# A helical minibinder on the strand, loop and helix surface of YhjD

The binder covered a patch of YhjD, a protein from Bacillales, where a helix, strands and a short acidic loop lay together. Exposed hydrophobic side chains ran across this patch, with negative charge at the loop end and arginines at the helix end.

Target sequence: MPVLSEEMLDALEKLIYLPMVMTVLAKDRELFSKAGFKLPRPYLELLDQADRAVQQELKNVHQVIRSQGLKVVRGEGDELFTEYIFFHQGYEEHRRYLNVRLRNQVEEYLQLYLGKRGDANDKN

Starting binder, 69 residues: MTVDQFQEAMERIAQELMRRGLFTPQIHRMAAEAAAEAERAYETLPKAEAERRIQEIYERFVRALREVL

Here is the predicted structure of the unmutated complex.
């Protein structure tokens, strides 16, 4: 029985996390725009740069998904776990993720993308 | 034990028990209680103390799990 390769699993998990990161960025952008900072534009630009980076990565992920015939579907969830069903090579694989771990992974991605393109010159 | 190590171990245990048809409502409640307690320790205690507490929570969960299996 074939198993998910590391490349396939990475793409499937990014399809779980990156839309969640986009949702957080959109909600946080709204809060930052209303917060009354004296000079809000640099903060809003960081959020916009992160959003663009996530959208570009999602395009790359969808190319892998399409080329490998992959799909992820959210299954049942409760207060502890959320199930995802990964489809690959005609097989199904069911995985359950702790909801708190999904949140922690989204936070890690958010941290990564907030750091992207925040340094337009890497001369230091 | 870091909180991430705890969460990974809980996922692995739950996945295996579900595969074997052994993840009962009782075990679900035990896992939920342990996960909540570990997250509280992670959020409220200094790192070294939190990791010691999380290790204790994990060991208690495994012992309790063995008694009901």
């Amino acid at each position: 029985m074939p198993v998910l390769s590391e490349e396939m699993l990475d793409a499937l998990e990014k399809l779980i996390y990156l839309p969640m990161v986009m949702t957080v960025l959109a909600k946080d952008r709204e809060l930052f725009s209303k917060a009354g900072f004296k000079l809000p534009r640099p903060y809003l630009e960081l959020l916009d740069q992160a959003d663009r980076a996530v959208q570009q990565e999602l395009k790359n992920v969808h190319q892998v998904i399409r080329s490998q015939g992959l799909k992820v579907v959210r299954g049942e969830g409760d207060e502890l776990f959320t199930e995802y069903i990964f489809f690959h090579q005609g097989y199904e694989e069911h995985r359950r993720y702790l909801n708190v771990r999904l949140r922690n992974q989204v936070e890690e991605y958010l941290q990564l993308y907030l750091g992207k393109r925040g340094d337009a010159n890497d001369k230091n | 034990m870091t909180v991430d190590q705890f969460q990974e171990a809980m996922e692995r245990i739950a996945q295996e028990l579900m595969r074997r048809g052994l993840f009962t409502p009782q075990i679900h409640r035990m896992a939920a209680e342990a996960a909540a307690e570990a997250e509280r320790a992670y959020e409220t205690l200094p790192k070294a103390e939190a990791e010691r507490r999380i290790q204790e929570i994990y060991e208690r969960f495994v012992r309790a799990l063995r008694e009901v299996l």

All structures and effects described here came from a structure prediction model, not from measurement, and real binding may differ.

The site spanned target residues between Asp78 and Glu108. At the start, the binder's first helix ran from Arg101 on the target helix, past Leu98, to Phe81 on a strand. Its second helix met the target loop through His28 and the target helix through Glu39. Each mutant was made from the running best and compared with it.

## The first helix along the target strands

The mutant carrying Q7F and Q15N ranked about level with the start, which remained the running best. Binder Phe7 kept the glutamine's contacts with target Leu98 and Arg101 and added Val100, while binder Met10 gained Leu98 and Glu39 lost Val100. Binder Gln15 had hydrogen bonded to the backbone of target His94 and Arg96, but the shorter Asn15 reached only Arg96. The gains and losses may have cancelled.

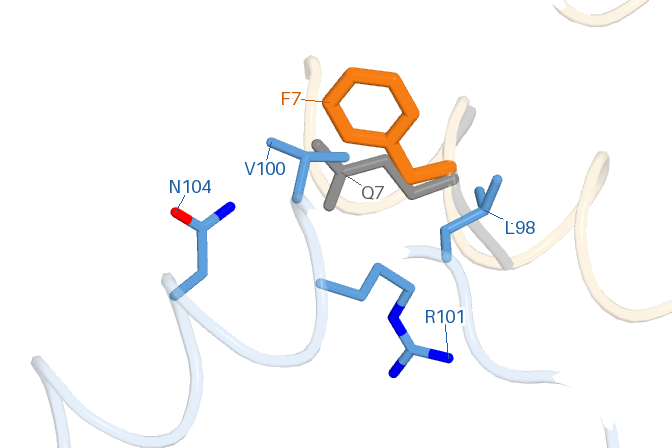
Q7F beside target Leu98, Val100, Arg101 and Asn104, with the old side chain gray, the new one orange and target residues blue. These views use one predicted model apiece and draw its polar contacts as dashes; some don't hold up in repeat predictions, and the text doesn't count them.

With Q7M and E11Y, predicted affinity decreased. The model could not place this mutant reliably, so only the old contacts offered a clue. Binder Glu11 had rested against target Tyr97, Leu98 and Arg101, with a hydrogen bond to the Leu98 backbone and a salt bridge to Arg101. A bulky, neutral tyrosine seemed unlikely to reproduce that arrangement, though Met7 may also have contributed.

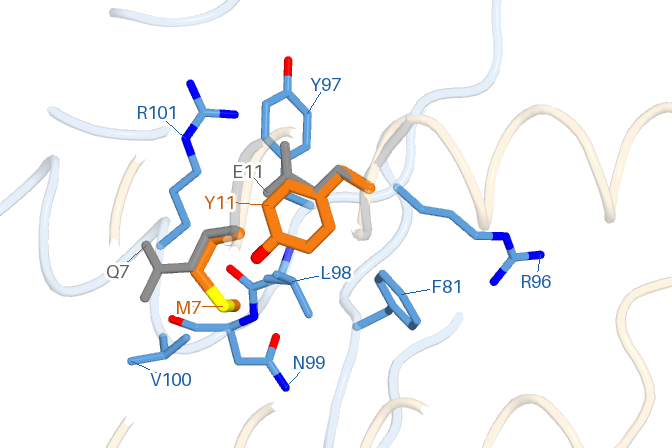
E11Y and Q7M, laid onto the earlier design's pose, near target Tyr97, Leu98, Val100 and Arg101.

Pairing E11Y with M18Q also ranked lower than the start, again without a dependable binding pose. Besides removing the glutamate, this mutant put a polar amide where binder Met18 had lain against target Phe81 and Arg96. Methionine generally suits an aromatic neighbour better than glutamine does, so either swap could have been costly.

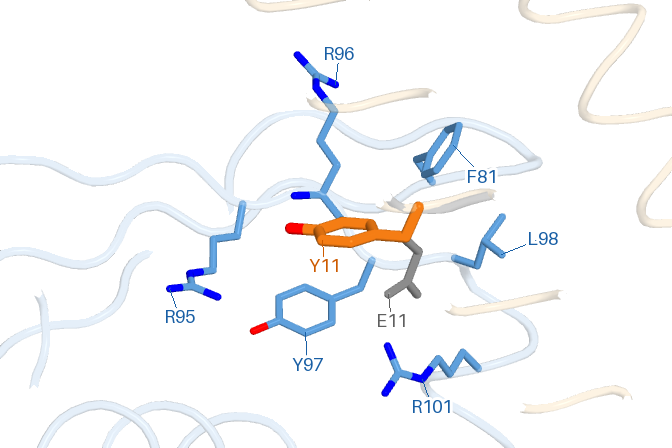
E11Y, superimposed on the earlier design's pose, among target Phe81, Arg96, Tyr97, Leu98 and Arg101.

## Around target Leu80 and Phe81

F23Y and A31V made the modelled interaction much stronger, and both were carried forward in the new running best. Binder Ala31 had only grazed target Leu80, whereas valine's two extra methyl groups brought it against both Leu80 and Phe81. Binder Tyr23 merely brushed that pair, although Phe23 had sat against Phe81. Elsewhere, binder His28 moved its hydrogen bond from target Asp78 to Glu79, and binder Asp4 gained one to target Gln105. Better hydrophobic filling by Val31 was a plausible explanation, but neither swap was tested alone.

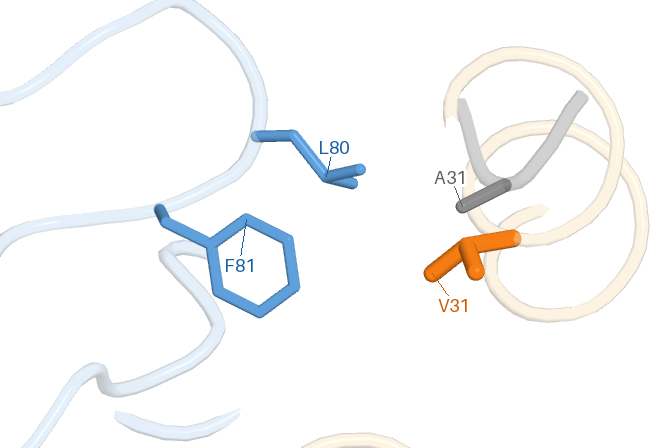
A31V next to target Leu80 and Phe81.

## Facing the target helix

V3R with E43Q ranked far lower than the running best. Binder Val3 had scarcely reached target Asn104, while Arg3 lay against it and formed a hydrogen bond. Binder Gln43 lost the glutamate's glancing contact with target Arg103. These contacts did not explain so large a drop, although both swaps made the binder more positive beside an arginine-bearing helix.

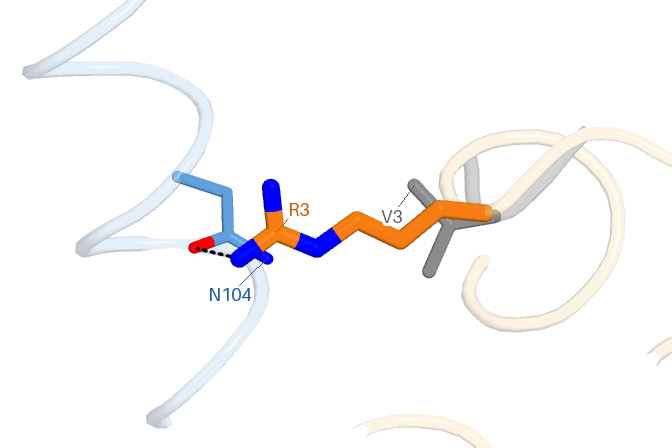
V3R beside target Asn104.

Predicted affinity fell sharply with E8D and E39A. Binder Glu39 had covered target Val100, formed a salt bridge with Arg103 and hydrogen bonded to Asn104; alanine retained only a faint touch on Val100. Binder Asp8 made a salt bridge to target Arg101, which Glu8 had simply leaned against, and binder Met18 lost contact with target Phe81. Stripping back position 39 seemed the likelier cause.

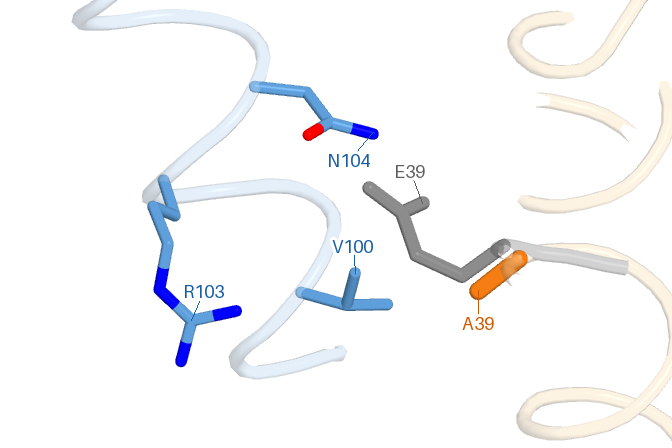
E39A opposite target Val100, Arg103 and Asn104.

D4P and E39N were predicted to be tolerated, ranking about the same as the running best without replacing it. Binder Pro4 gave up the aspartate's links to target Arg101 and Gln105. Binder Asn39 lost the salt bridge to target Arg103 but kept the Val100 contact and the Asn104 hydrogen bond, and binder Ala35 came against target Leu98. Set beside the alanine mutant, this suggested that reach and hydrogen bonding at position 39 might matter more than charge.

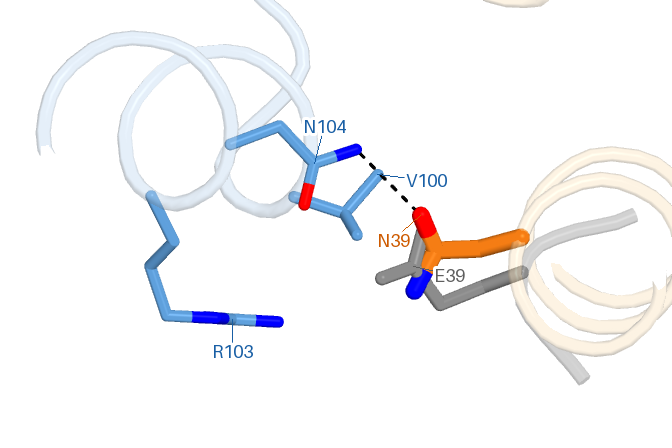
E39N with target Val100, Arg103 and Asn104.

## The acidic loop and the surface around target Leu98

The combination of Q7D and H28I was expected to hurt badly, and no trustworthy pose emerged. Binder Gln7 had stretched over target Leu98 and Arg101, and binder His28 had hydrogen bonded to target Glu79 while resting on Leu80. Aspartate was probably a poor cover for a leucine, and isoleucine had no side-chain donor to offer the loop.

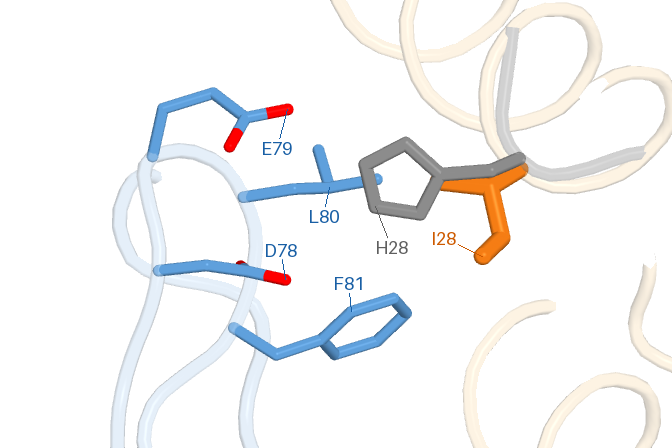
H28I, laid onto the earlier design's pose, by target Asp78, Glu79, Leu80 and Phe81.

Q7G with H28K left the modelled interaction much weaker. Lacking a side chain, binder Gly7 hardly met target Leu98 and Arg101. Binder Lys28 found a salt bridge to target Asp78 but abandoned the histidine's contacts with Glu79 and Leu80. The rest of the interface shifted too: binder Val3 and Tyr42 engaged target Asn104 and binder Glu11 reached target Arg96, while binder Asp4 and Glu39 lost their hydrogen bonds. The new contacts apparently did not make up for the old.

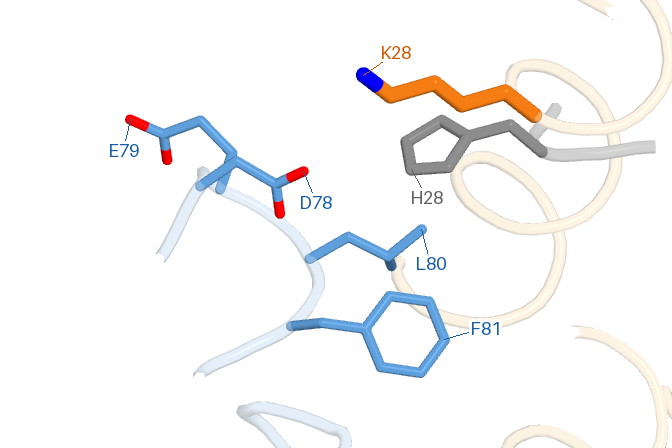
H28K alongside target Asp78, Glu79, Leu80 and Phe81.

E11R and Q15W were predicted to be highly damaging, and the binder's placement became uncertain. Binder Arg11 put a positive charge where glutamate had paired with target Arg101, making repulsion a reasonable guess. Binder Trp15 also replaced a slim amide, hydrogen bonded to the backbone of target His94, with a large ring that may not have fitted along the strand.

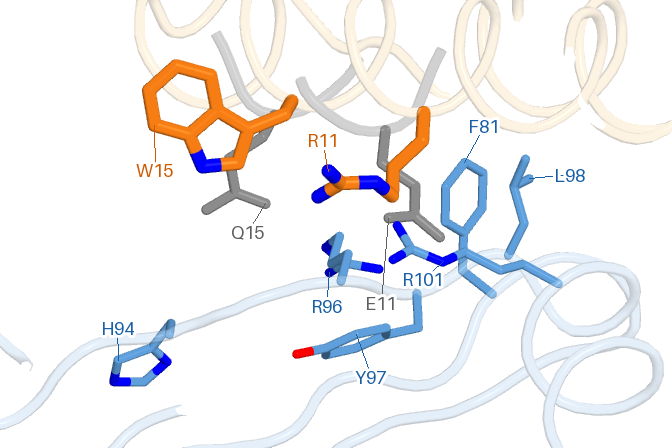
E11R and Q15W near target His94, Arg96, Tyr97, Leu98 and Arg101.

The mutant with Q7G and Y42V ranked lower. Binder Gly7 again made only marginal contact with target Leu98 and Arg101, and binder Val42 lost the tyrosine's light touch on target Asn104. Further away, binder Asp4 and His28 lost their hydrogen bonds and Met18 left target Phe81. Although binder Val3 and Met10 gained contacts with target Asn104 and Leu98 respectively, the smaller side chains may have let the helices settle less favourably.

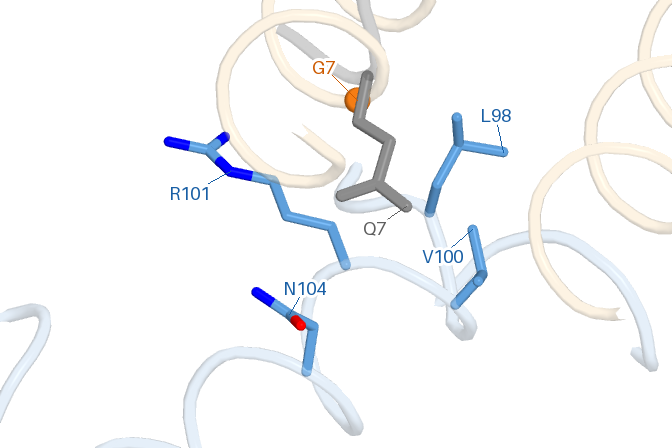
Q7G facing target Leu98, Val100, Arg101 and Asn104.

A large decrease in predicted affinity followed D4T and H28I. Binder Thr4 lost the aspartate's bonds to target Arg101 and Gln105. Binder Ile28 lost the hydrogen bond to target Glu79 and only skimmed Leu80, while binder Met18 came away from target Phe81. Since losing the Asp4 contacts had been tolerated in the proline mutant, suspicion fell mainly on position 28.

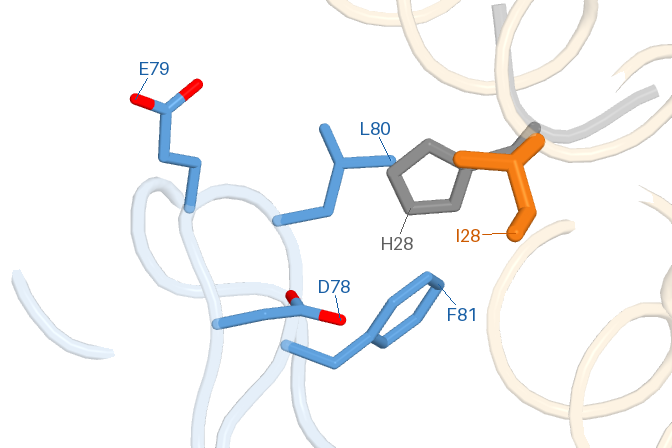
H28I beside target Asp78, Glu79, Leu80 and Phe81.

## The charged ends of the site

Two charge reversals, E8R and E39K, weakened the modelled interaction. Binder Arg8 still lay against target Arg101, but now brought a like charge close to it. Binder Lys39 kept contact with target Val100, presumably through its aliphatic stem, while losing the polar links to Arg103 and Asn104. Both changes fitted the idea that this helix disfavoured positive partners.

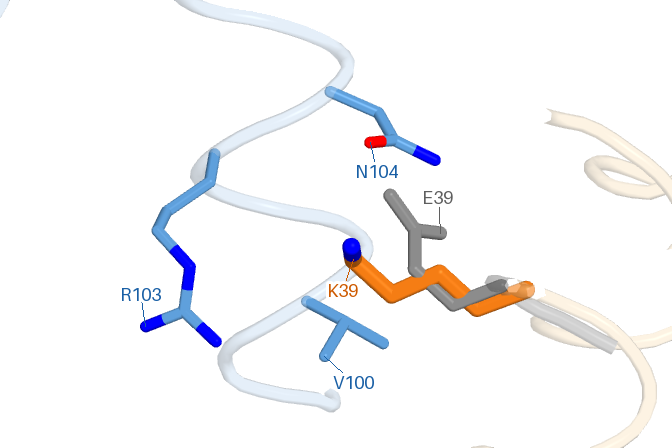
E39K across from target Val100, Arg103 and Asn104.

Q7D combined with H28F ranked far lower, and the model settled on no reliable arrangement. Phenylalanine preserved a ring at binder position 28 but lacked the nitrogens that let histidine hydrogen bond to target Glu79. Binder Asp7 had also been present in an earlier mutant that could not be placed, so the ring could not take the blame alone.

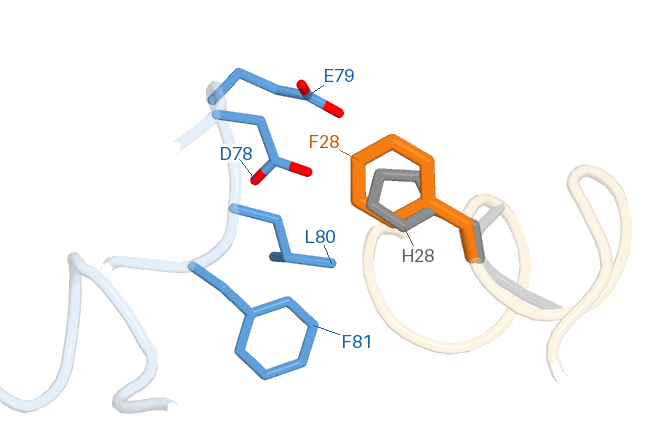
H28F, overlaid on the earlier design's pose, with target Asp78, Glu79, Leu80 and Phe81.

With E11W and E39L, predicted affinity decreased steeply. The pose was too uncertain for new contacts to be read. The swaps removed the binder carboxylates that had paired with target Arg101 and Arg103 and hydrogen bonded to the Leu98 backbone and Asn104. Hydrophobic bulk was probably no substitute beside those polar groups.

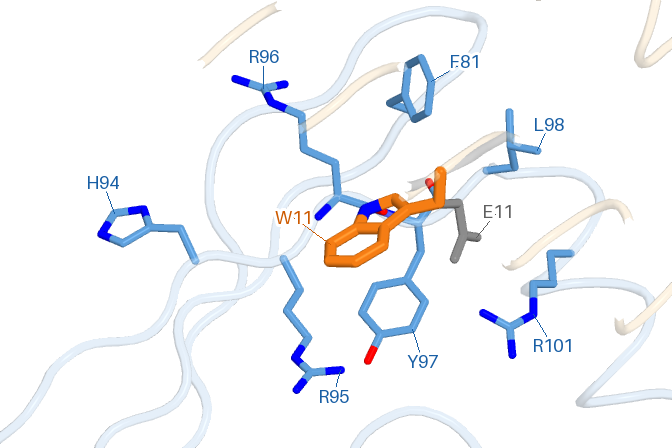
E11W, placed on the earlier design's pose, among target Phe81, Arg96, Tyr97, Leu98 and Arg101.

D4N and E8I were predicted to be advantageous, and both passed into the new running best. Binder Asn4 made a hydrogen bond to target Arg101 in place of the aspartate's salt bridge and its bond to Gln105. Binder Ile8 lay against Arg101, as Glu8 had. The contacts alone did not account for the gain. Perhaps isoleucine suited the arginine's aliphatic stem, or removing two acids eased repulsion along the binder helix while Glu11 still supplied the countercharge.

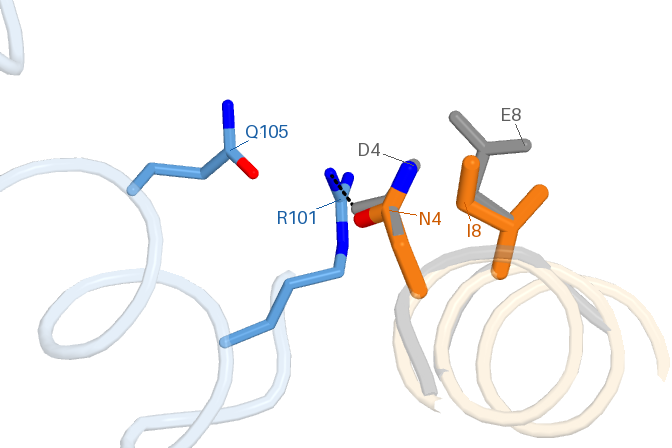
D4N and E8I near target Arg101 and Gln105.

I8E with H28R ranked lower than this running best. The restored binder Glu8 stayed against target Arg101 and added a salt bridge. Binder Arg28 kept contact with target Leu80 but traded the Glu79 hydrogen bond for a salt bridge to Asp78. Either undoing Ile8 or replacing His28 could have been responsible, and extra salt bridges were evidently a poor guide to rank.

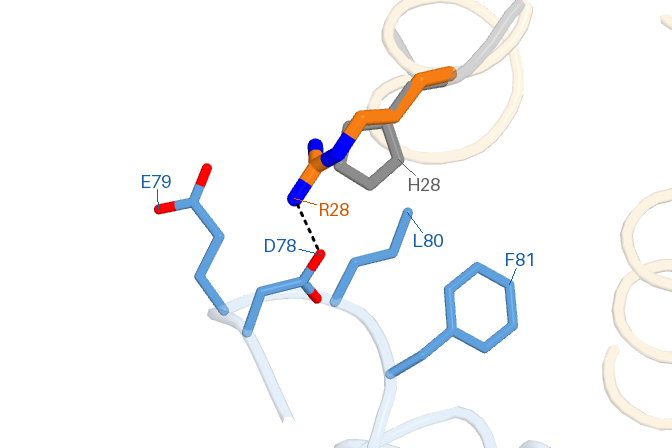
H28R next to target Asp78, Glu79, Leu80 and Phe81.

The modelled interaction became much weaker with Q7L and H28I. Binder Leu7 retained target Leu98 and Arg101 and added Val100, much as Phe7 had in a tolerated mutant. Binder Ile28 again lost target Glu79 and made only slight contact with Leu80, and binder Val31 slipped off target Phe81. The loop end therefore seemed the more likely source of the loss.

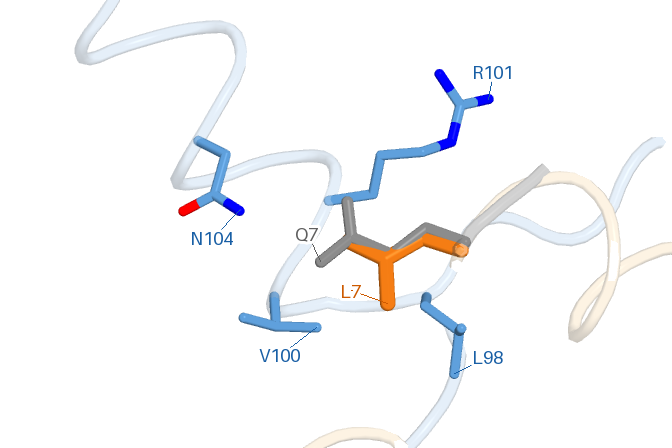
Q7L with target Leu98, Val100, Arg101 and Asn104.

## The whole interface

The best design overall carried D4N, E8I, F23Y and A31V. It ranked far higher than the start, and its interface was predicted with confidence.

Final binder sequence: MTVNQFQIAMERIAQELMRRGLYTPQIHRMVAEAAAEAERAYETLPKAEAERRIQEIYERFVRALREVL

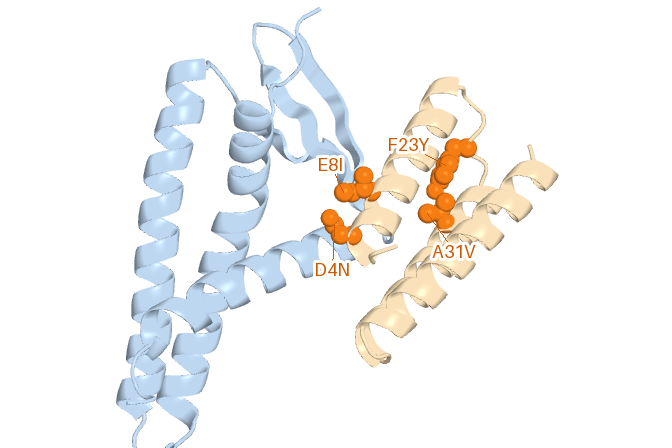
The whole final complex, with the target pale blue, the binder pale orange and side chains that differ from the start as orange spheres.

At the centre of the site, the predictions favoured glutamate at binder position 11, where it could engage both the backbone of target Leu98 and the charge of Arg101. Around it, they favoured Gln15 for hydrogen bonds to the target strand, a side chain at position 7 long enough to cover Leu98, and the neutral pair Asn4 and Ile8 beside Arg101.

Over target Leu80 and Phe81, the preferred binder surface was hydrophobic, formed by Ala14, Met18, Val31 and Ala32, with His28 both touching Leu80 and hydrogen bonding to target Glu79. Opposite the target helix, the predictions favoured a polar residue at binder position 39 able to reach Val100 and bond to Asn104. In the best design, binder Glu39 and Glu43 also paired with target Arg103.

Because all swaps came in pairs, these preferences remained inferences. With that caution, the predictions argued against aromatic or positive residues at binder position 11, glycine or aspartate at 7, alanine at 39, added positive charge facing the target helix, and exchanging His28 for a purely hydrophobic or a long basic side chain.